The starting design was a nanobody set against an XRE family transcriptional regulator from the Bacillus cereus group, which it met through its CDR2 and CDR3 loops. Every structure and binding effect described here was computed, and none was measured.

Target sequence: MPENKIGNRIKEVRVDILDLRQEDFAKLINIAKSMISLYENGRRKPSRETVENISTISGVSADYIMGISDNKYQNEHNMPQSEKELLNTFNKVKLLPLEQQDKIREVIENILILIDLEKKS

Starting nanobody: QVQLQESGGGLVQAGGSLKLSCTASGLTSNAIPMGWFRQIARKKREFVASIIALVGKTNYLDSVKGRFIISRDDAKNTLYLQMNSLKPEDTAVYYCAAALNIMYTKRAEFYNYWGQGTQVTVSS

In silico complex, binder last:
Amino acid sequence: MPENKIGNRIKEVRVDILDLRQEDFAKLINIAKSMISLYENGRRKPSRETVENISTISGVSADYIMGISDNKYQNEHNMPQSEKELLNTFNKVKLLPLEQQDKIREVIENILILIDLEKKS
Amino acid sequence: QVQLQESGGGLVQAGGSLKLSCTASGLTSNAIPMGWFRQIARKKREFVASIIALVGKTNYLDSVKGRFIISRDDAKNTLYLQMNSLKPEDTAVYYCAAALNIMYTKRAEFYNYWGQGTQVTVSS
Repeated sequence: MPENKIGNRIKEVRVDILDLRQEDFAKLINIAKSMISLYENGRRKPSRETVENISTISGVSADYIMGISDNKYQNEHNMPQSEKELLNTFNKVKLLPLEQQDKIREVIENILILIDLEKKS
Repeated sequence: QVQLQESGGGLVQAGGSLKLSCTASGLTSNAIPMGWFRQIARKKREFVASIIALVGKTNYLDSVKGRFIISRDDAKNTLYLQMNSLKPEDTAVYYCAAALNIMYTKRAEFYNYWGQGTQVTVSS
């Protein structure tokens, strides 16, 4: 396989959404810690049941974890409000002429550079 | 149906202590997050502390670290907040909360069940 999509998404859920160590995550879904490590590094594929258990405790869609869908959350109430608002804004930008879309993207990129500089100072 | 009821609020002098309790009914799992939030007047509810009892994971607002201790008694289905070294700025209505899943446990928007709140007033 050219990429470990499932394992990367499991790690994303554990670290970025749940903020859990591997041992705590394993306990919450009732599997061995070594199995979490094998899933995340791509040496083992999780069962459907394991993916569904992860989905239940995290609010992340099983299809997202399996790499079938790019829709991360089970439903809208699991999506943070800031992400909903950002998506609405991007949908408005997509209706603009392409030249204006390019200008908006450039402004956003400059703001992101400033944010990164402020974190390092 | 999950129902949460806080108790233990009151008036206390600065430097004093209070212990808040939150009795949960209808909760059967120690794997779900529970937390304490507080609210001053018309401001947004502020995260104070959270716990996932099954794994012992706790989080605290930076300004209360070392002064407040969250705990849960699974047998009594009761959440506690021990508040020590209280300051006037800790004055608020304190709310107990519980969530259906573990995502983003410091954000109030991910908590599904809320108590009615208990007033804590810290006098100088």

Numbering runs sequentially along each chain, without an antibody scheme. In CDR2, Leu54 made a backbone hydrogen bond to target Lys27, Val55 lay against target Asp24, Lys27 and Leu28, and Lys57 formed a salt bridge with target Asp19. In CDR3, Asn101 touched target Ser58, Ile102 sat among target Leu18, Leu28 and Ile57, and Met103 reached across target Ile17, Ser58, Gly59, Tyr73 and Asn78. Main-chain hydrogen bonds tied Ile102 to target Ile57 and Tyr104 to target Ile17.

The first variant changed methionine 103 to serine, tyrosine 104 to valine and glutamate 109 to tryptophan, and the predicted effect was a large impairment. No reliable pose emerged, so the new contacts were unknown. Shrinking Met103 and Tyr104 plausibly removed packing around target Ile17, and valine could not replace the tyrosine's hydrogen bond to target Tyr73. Glu109 had also bonded to the backbone of target Gln81. The starting design was kept.

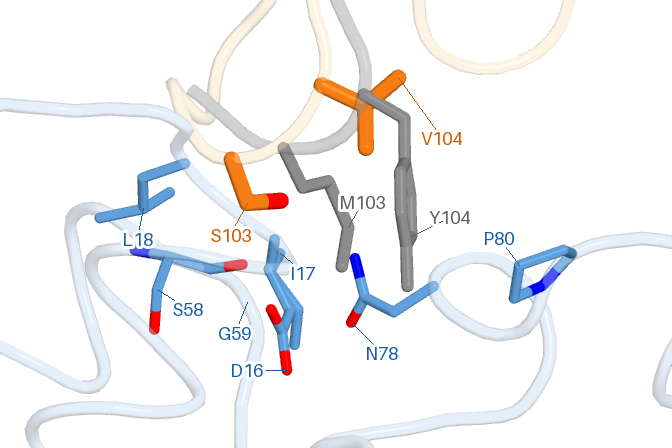
Methionine 103 to serine and tyrosine 104 to valine are laid onto the earlier pose, with old side chains gray, new ones orange, and target residues including Ile17, Ser58 and Pro80 blue. In every panel, a dashed line is a polar contact in that particular model; a bond that most other predictions lack is treated as absent in the text.

With alanine 31 changed to leucine, valine 55 to isoleucine and asparagine 101 to threonine, computed binding strength was far lower than for the starting design. Leu31 lost alanine's faint touch on target Leu28, Ile55 kept valine's partners, and Thr101 met target Ile57 as well as Ser58. These small shifts did not explain so large a drop, and the variant was set aside.

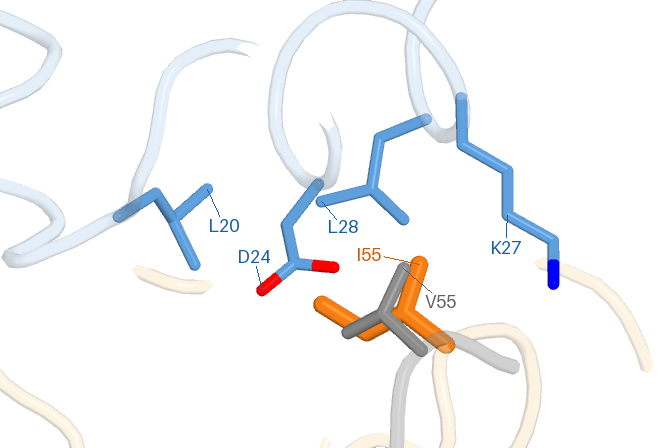
Valine 55 to isoleucine is shown beside target Asp24, Lys27 and Leu28.

When the binder underwent mutation of isoleucine 32 to arginine, leucine 54 to lysine and isoleucine 102 to leucine, its complex was predicted to form more readily. In CDR1, Arg32 brushed target Thr56 and Ile57, where isoleucine had made no lasting contact. Lys54 rested on target Leu28 in place of Lys27. Leu102 kept its packing and main-chain bond with target Ile57 but left Leu18 and Leu28. No single contact accounted for the gain, and all three mutations were carried forward.

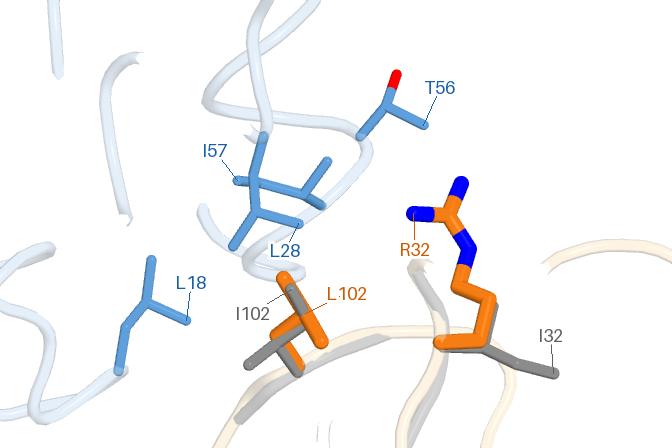
Isoleucine 102 to leucine and isoleucine 32 to arginine appear with target Leu18, Leu28, Thr56 and Ile57.

As a variant of the best design so far, asparagine 101 to valine with leucine 102 to isoleucine and glutamate 109 to serine was a much weaker predicted binder. It could not be placed with confidence and was dropped. Asn101 and Leu102 had both rested on target Ile57, and Glu109 had bonded to target Gln81. Since Ile102 had fitted in the starting design, suspicion fell on the other mutations or on the combination.

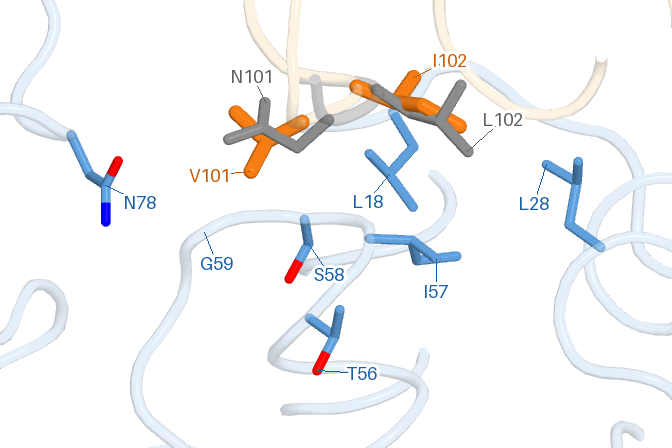
Leucine 102 to isoleucine and asparagine 101 to valine are drawn near target Leu28, Ile57 and Ser58.

Arginine 32 to isoleucine, lysine 54 to leucine and leucine 102 to valine were evaluated next, and the modelled binding was looser than for the best design so far. Ile32 lost the light contact with target Thr56 and Ile57, and Leu54 returned to target Lys27. Val102 touched target Leu18 and held the main-chain bond to target Ile57. In effect this was the starting design with a smaller residue 102, and it was not kept.

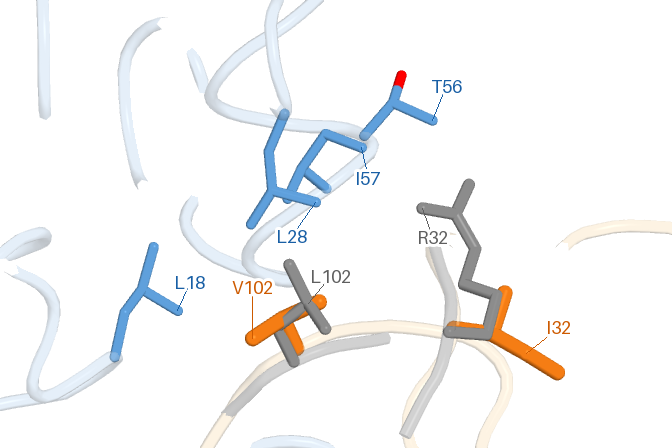
Leucine 102 to valine and arginine 32 to isoleucine are shown with target Leu18, Thr56 and Ile57.

For alanine 31 to isoleucine, proline 33 to alanine and valine 55 to isoleucine, the prediction was an improvement. Neither new CDR1 residue held a contact, and Ile55 covered the same helical patch as valine. Nearby, however, Arg32 settled onto target Ile57, and Lys54 gained hydrogen bonds to target Asn30 and the Leu28 backbone, while Lys57 let go of target Asp19. Removing the rigid proline may have let the loops adjust, though no variant isolated that mutation. This became the best design so far.

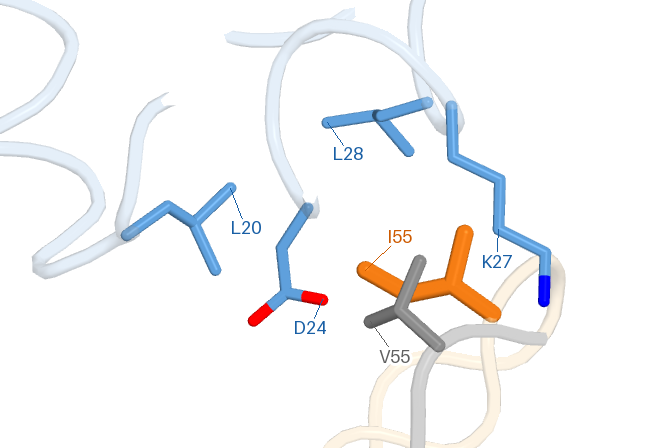
Valine 55 to isoleucine is seen against target Leu20, Asp24, Lys27 and Leu28.

Predicted binding strength for the variant taking lysine 57 to phenylalanine, asparagine 101 to leucine and phenylalanine 110 to tryptophan was far lower, and it was discarded. Lys57 had lain on target Leu20, Asn101 on target Ser58 and Gly59, and Phe110 on target Asn78 and Pro80. Added bulk and lost polarity might have suited these sites poorly, but there was no dependable pose to check.

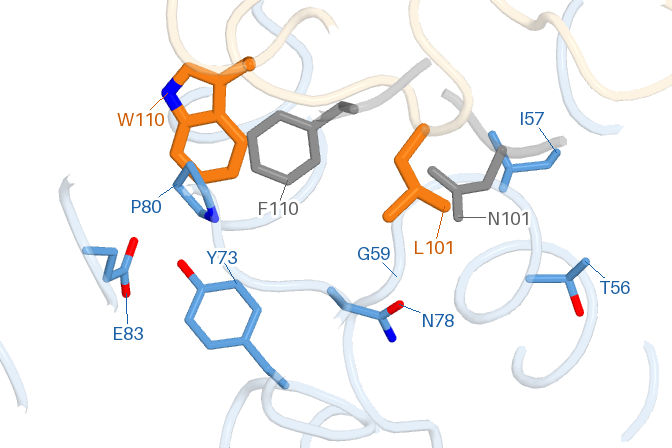
Asparagine 101 to leucine and phenylalanine 110 to tryptophan appear near target Gly59, Asn78 and Pro80.

After mutation of arginine 32 to methionine, leucine 102 to tyrosine and lysine 106 to histidine, the complex was expected to form less readily. Met32 and Tyr102 kept their predecessors' partners, while His106 lost a glancing contact with target Asp19. Elsewhere, Lys54 lost its hydrogen bonds to target Leu28 and Asn30, which perhaps outweighed CDR3's gains around target Asn78, Pro80 and Gln81. The best design so far stood.

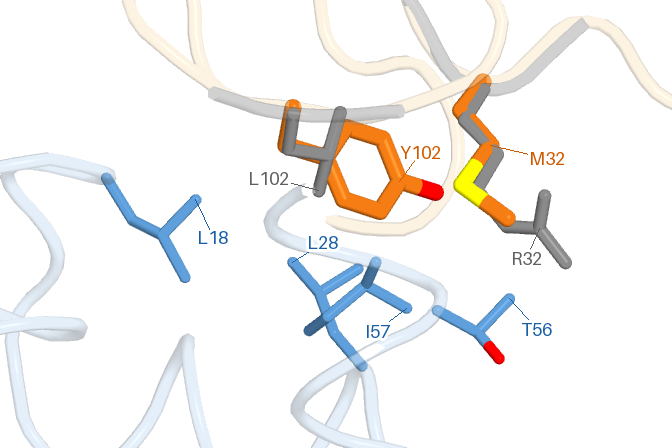
Leucine 102 to tyrosine and arginine 32 to methionine are drawn with target Leu28, Thr56 and Ile57.

The variant combining leucine 102 to aspartate, methionine 103 to asparagine and lysine 106 to arginine was computed to be a much weaker binder, and was left behind. Its pose was uncertain. Lys106 had only grazed target Asp19, but Leu102 and Met103 had covered target Ile17, Leu28, Ile57 and Val60. Burying charged or polar groups against such hydrocarbon strips them of water without offering new partners, a likely cost here.

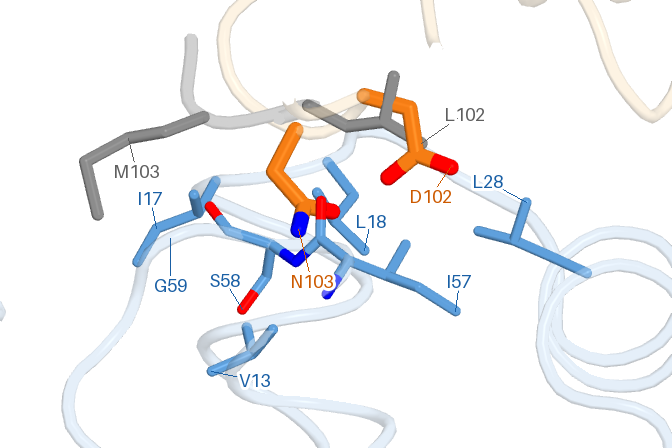
Methionine 103 to asparagine and leucine 102 to aspartate are laid onto the earlier pose by target Ile17, Leu28 and Ile57.

Evaluating arginine 32 to leucine, alanine 33 to proline and lysine 54 to leucine gave a looser predicted binder, which was not kept. Residue 33 still made no lasting contact, and Leu32 came away from target Ile57. Leu54 only skimmed target Lys27 and Leu28, with no amino group to donate lysine's hydrogen bonds. Met103 also lost its main-chain bond to target Ser58. The salt bridge from Lys57 to target Asp19 returned, but apparently did not compensate.

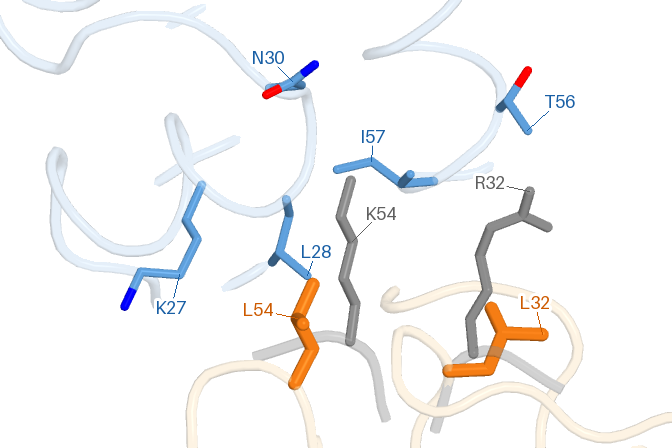
Lysine 54 to leucine and arginine 32 to leucine are shown beside target Leu28, Asn30 and Ile57.

Changing leucine 102 to isoleucine, methionine 103 to leucine and tyrosine 104 to histidine brought a predicted impairment. Ile102 stayed bonded to target Ile57, but Leu103 and His104 both left target Ile17, and their main-chain bonds to target Ser58 and Ile17 disappeared. His104 lay on target Pro80 instead. Even these fairly conservative mutations seemed to unseat part of CDR3, and none was retained.

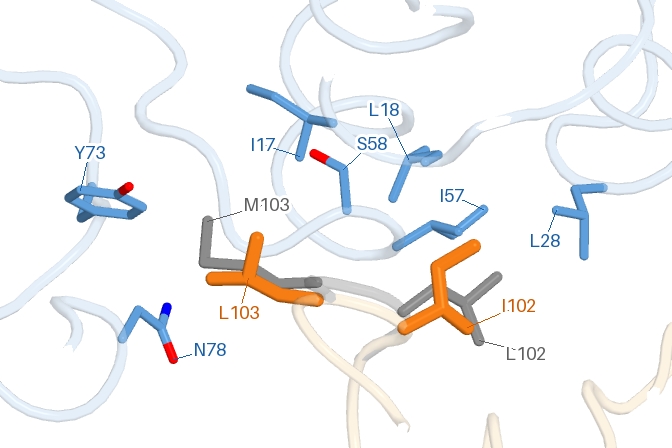
Methionine 103 to leucine and leucine 102 to isoleucine appear among target Ile17, Leu18, Ile57 and Tyr73.

With lysine 57 changed to phenylalanine, leucine 102 to phenylalanine and methionine 103 to histidine, computed binding strength fell far below that of the best design so far, which stayed in place. No trustworthy pose was found. Rigid rings may have fitted poorly where flexible chains had followed the target surface at Leu20, Leu28, Ile57 and Ile17.

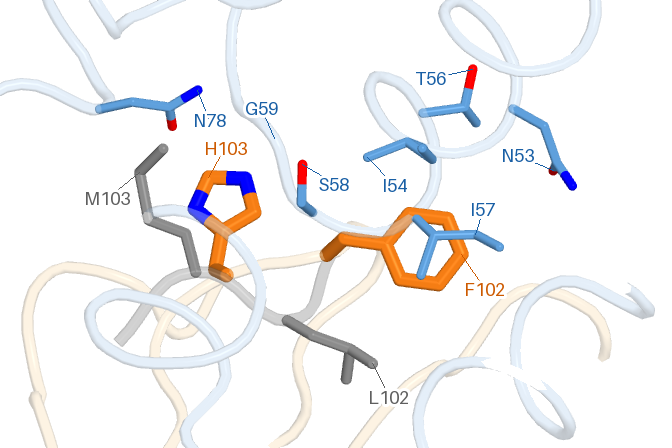
Methionine 103 to histidine and leucine 102 to phenylalanine are laid onto the earlier pose near target Ile57, Ser58 and Gly59.

When the binder took isoleucine 52 to threonine, isoleucine 55 to histidine and asparagine 101 to aspartate, its complex was predicted to form far less readily. Ile52 had lightly touched target Leu20 and Leu28, and Ile55 had covered target Asp24, Lys27 and Leu28. The mutations made this face more polar and put a charge where Asn101 had met target Ser58 and Gly59. Either could have hurt, but the pose was unresolved, and the variant was dropped.

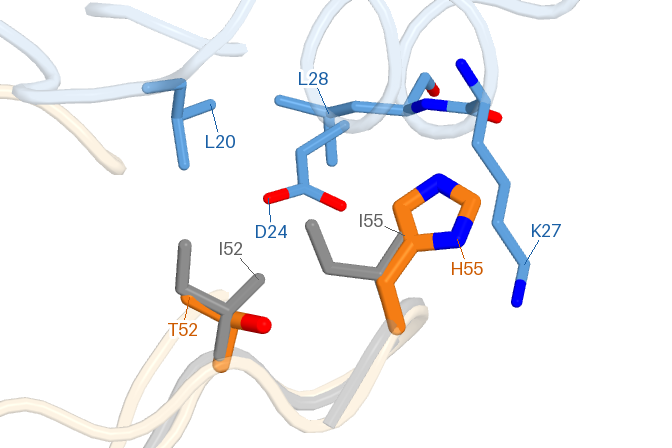
Isoleucine 55 to histidine and isoleucine 52 to threonine are laid onto the earlier pose beside target Leu20, Lys27 and Leu28.

As a variant of the best design so far, lysine 54 to arginine with asparagine 101 to serine and arginine 107 to glycine was a weaker modelled binder. Arg54 kept the positive charge but lacked the hydrogen bonds to target Leu28 and Asn30, suggesting that geometry mattered too. Ser101 only grazed target Ser58, Gly59 and their neighbours, and Gly107 lost a faint contact with target Pro80. These mutations were not adopted.

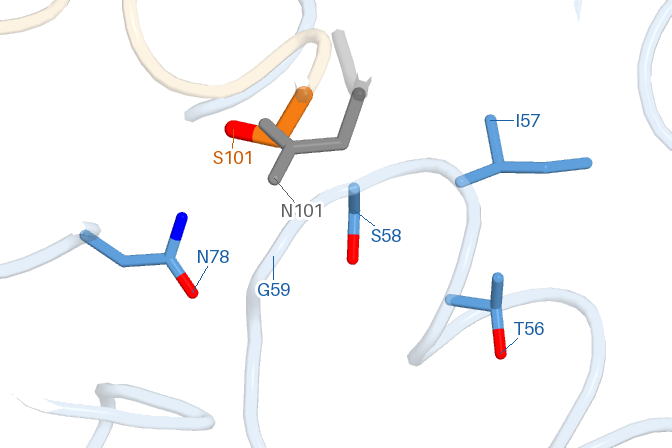
Asparagine 101 to serine is drawn with target Ile57, Ser58, Gly59 and Asn78.

Isoleucine 52 to valine, isoleucine 55 to asparagine and asparagine 59 to lysine were evaluated together, and predicted binding was far looser. Asn59 had been a marginal neighbour of target Asp19, and both isoleucines had faced target Leu28. Loss of nonpolar cover there was a plausible cause, although the variant had no reliable pose. It was not carried forward.

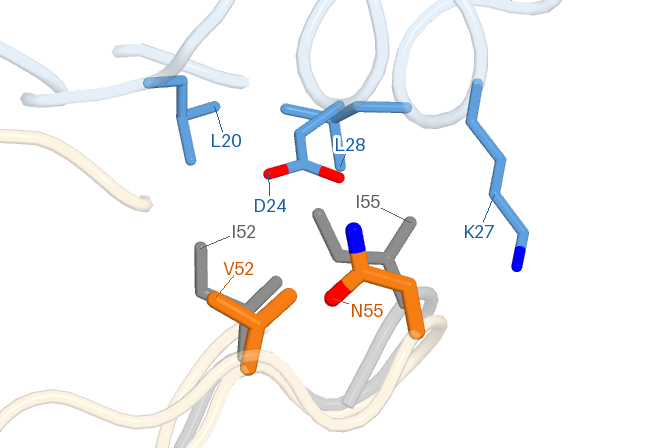
Isoleucine 55 to asparagine and isoleucine 52 to valine are laid onto the earlier pose by target Asp24, Lys27 and Leu28.

The best design overall was the sixth variant, carrying Ile31, Arg32, Ala33, Lys54, Ile55 and Leu102. It was predicted to bind far better than the start, with moderate confidence in its interface.

Final nanobody: QVQLQESGGGLVQAGGSLKLSCTASGLTSNIRAMGWFRQIARKKREFVASIIAKIGKTNYLDSVKGRFIISRDDAKNTLYLQMNSLKPEDTAVYYCAAALNLMYTKRAEFYNYWGQGTQVTVSS

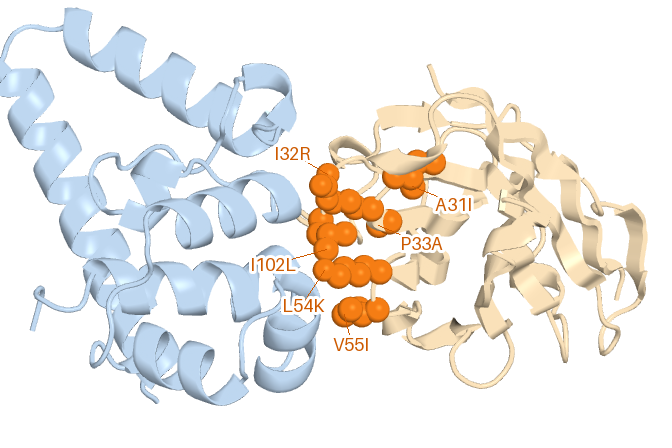
The whole final complex is shown with the target pale blue, the binder pale orange, and side chains that differ from the start as orange spheres.

The predictions favored a CDR3 whose main chain bonded to target Ile57, Ser58 and Ile17, with aliphatic Leu102, flexible Met103 and aromatic Tyr104 covering the surrounding, largely nonpolar surface. Small, neutral Asn101 lay against target Ser58 and Gly59, and Phe110 against target Asn78 and Pro80. In CDR2 they favored a branched hydrophobic residue at 55 and a lysine at 54 able to donate hydrogen bonds to target Leu28 and Asn30. In CDR1 they favored the long side chain of Arg32 reaching target Ile57, with alanine beside it. The salt bridge to target Asp19 appeared dispensable.

Because mutations always came in groups, these preferences remained inferences. On that footing, the predictions argued against polar replacements at binder positions 55, 102 and 103, aromatic rings at 57 and 102, smaller residues at 104, and giving up Lys54 or Asn101.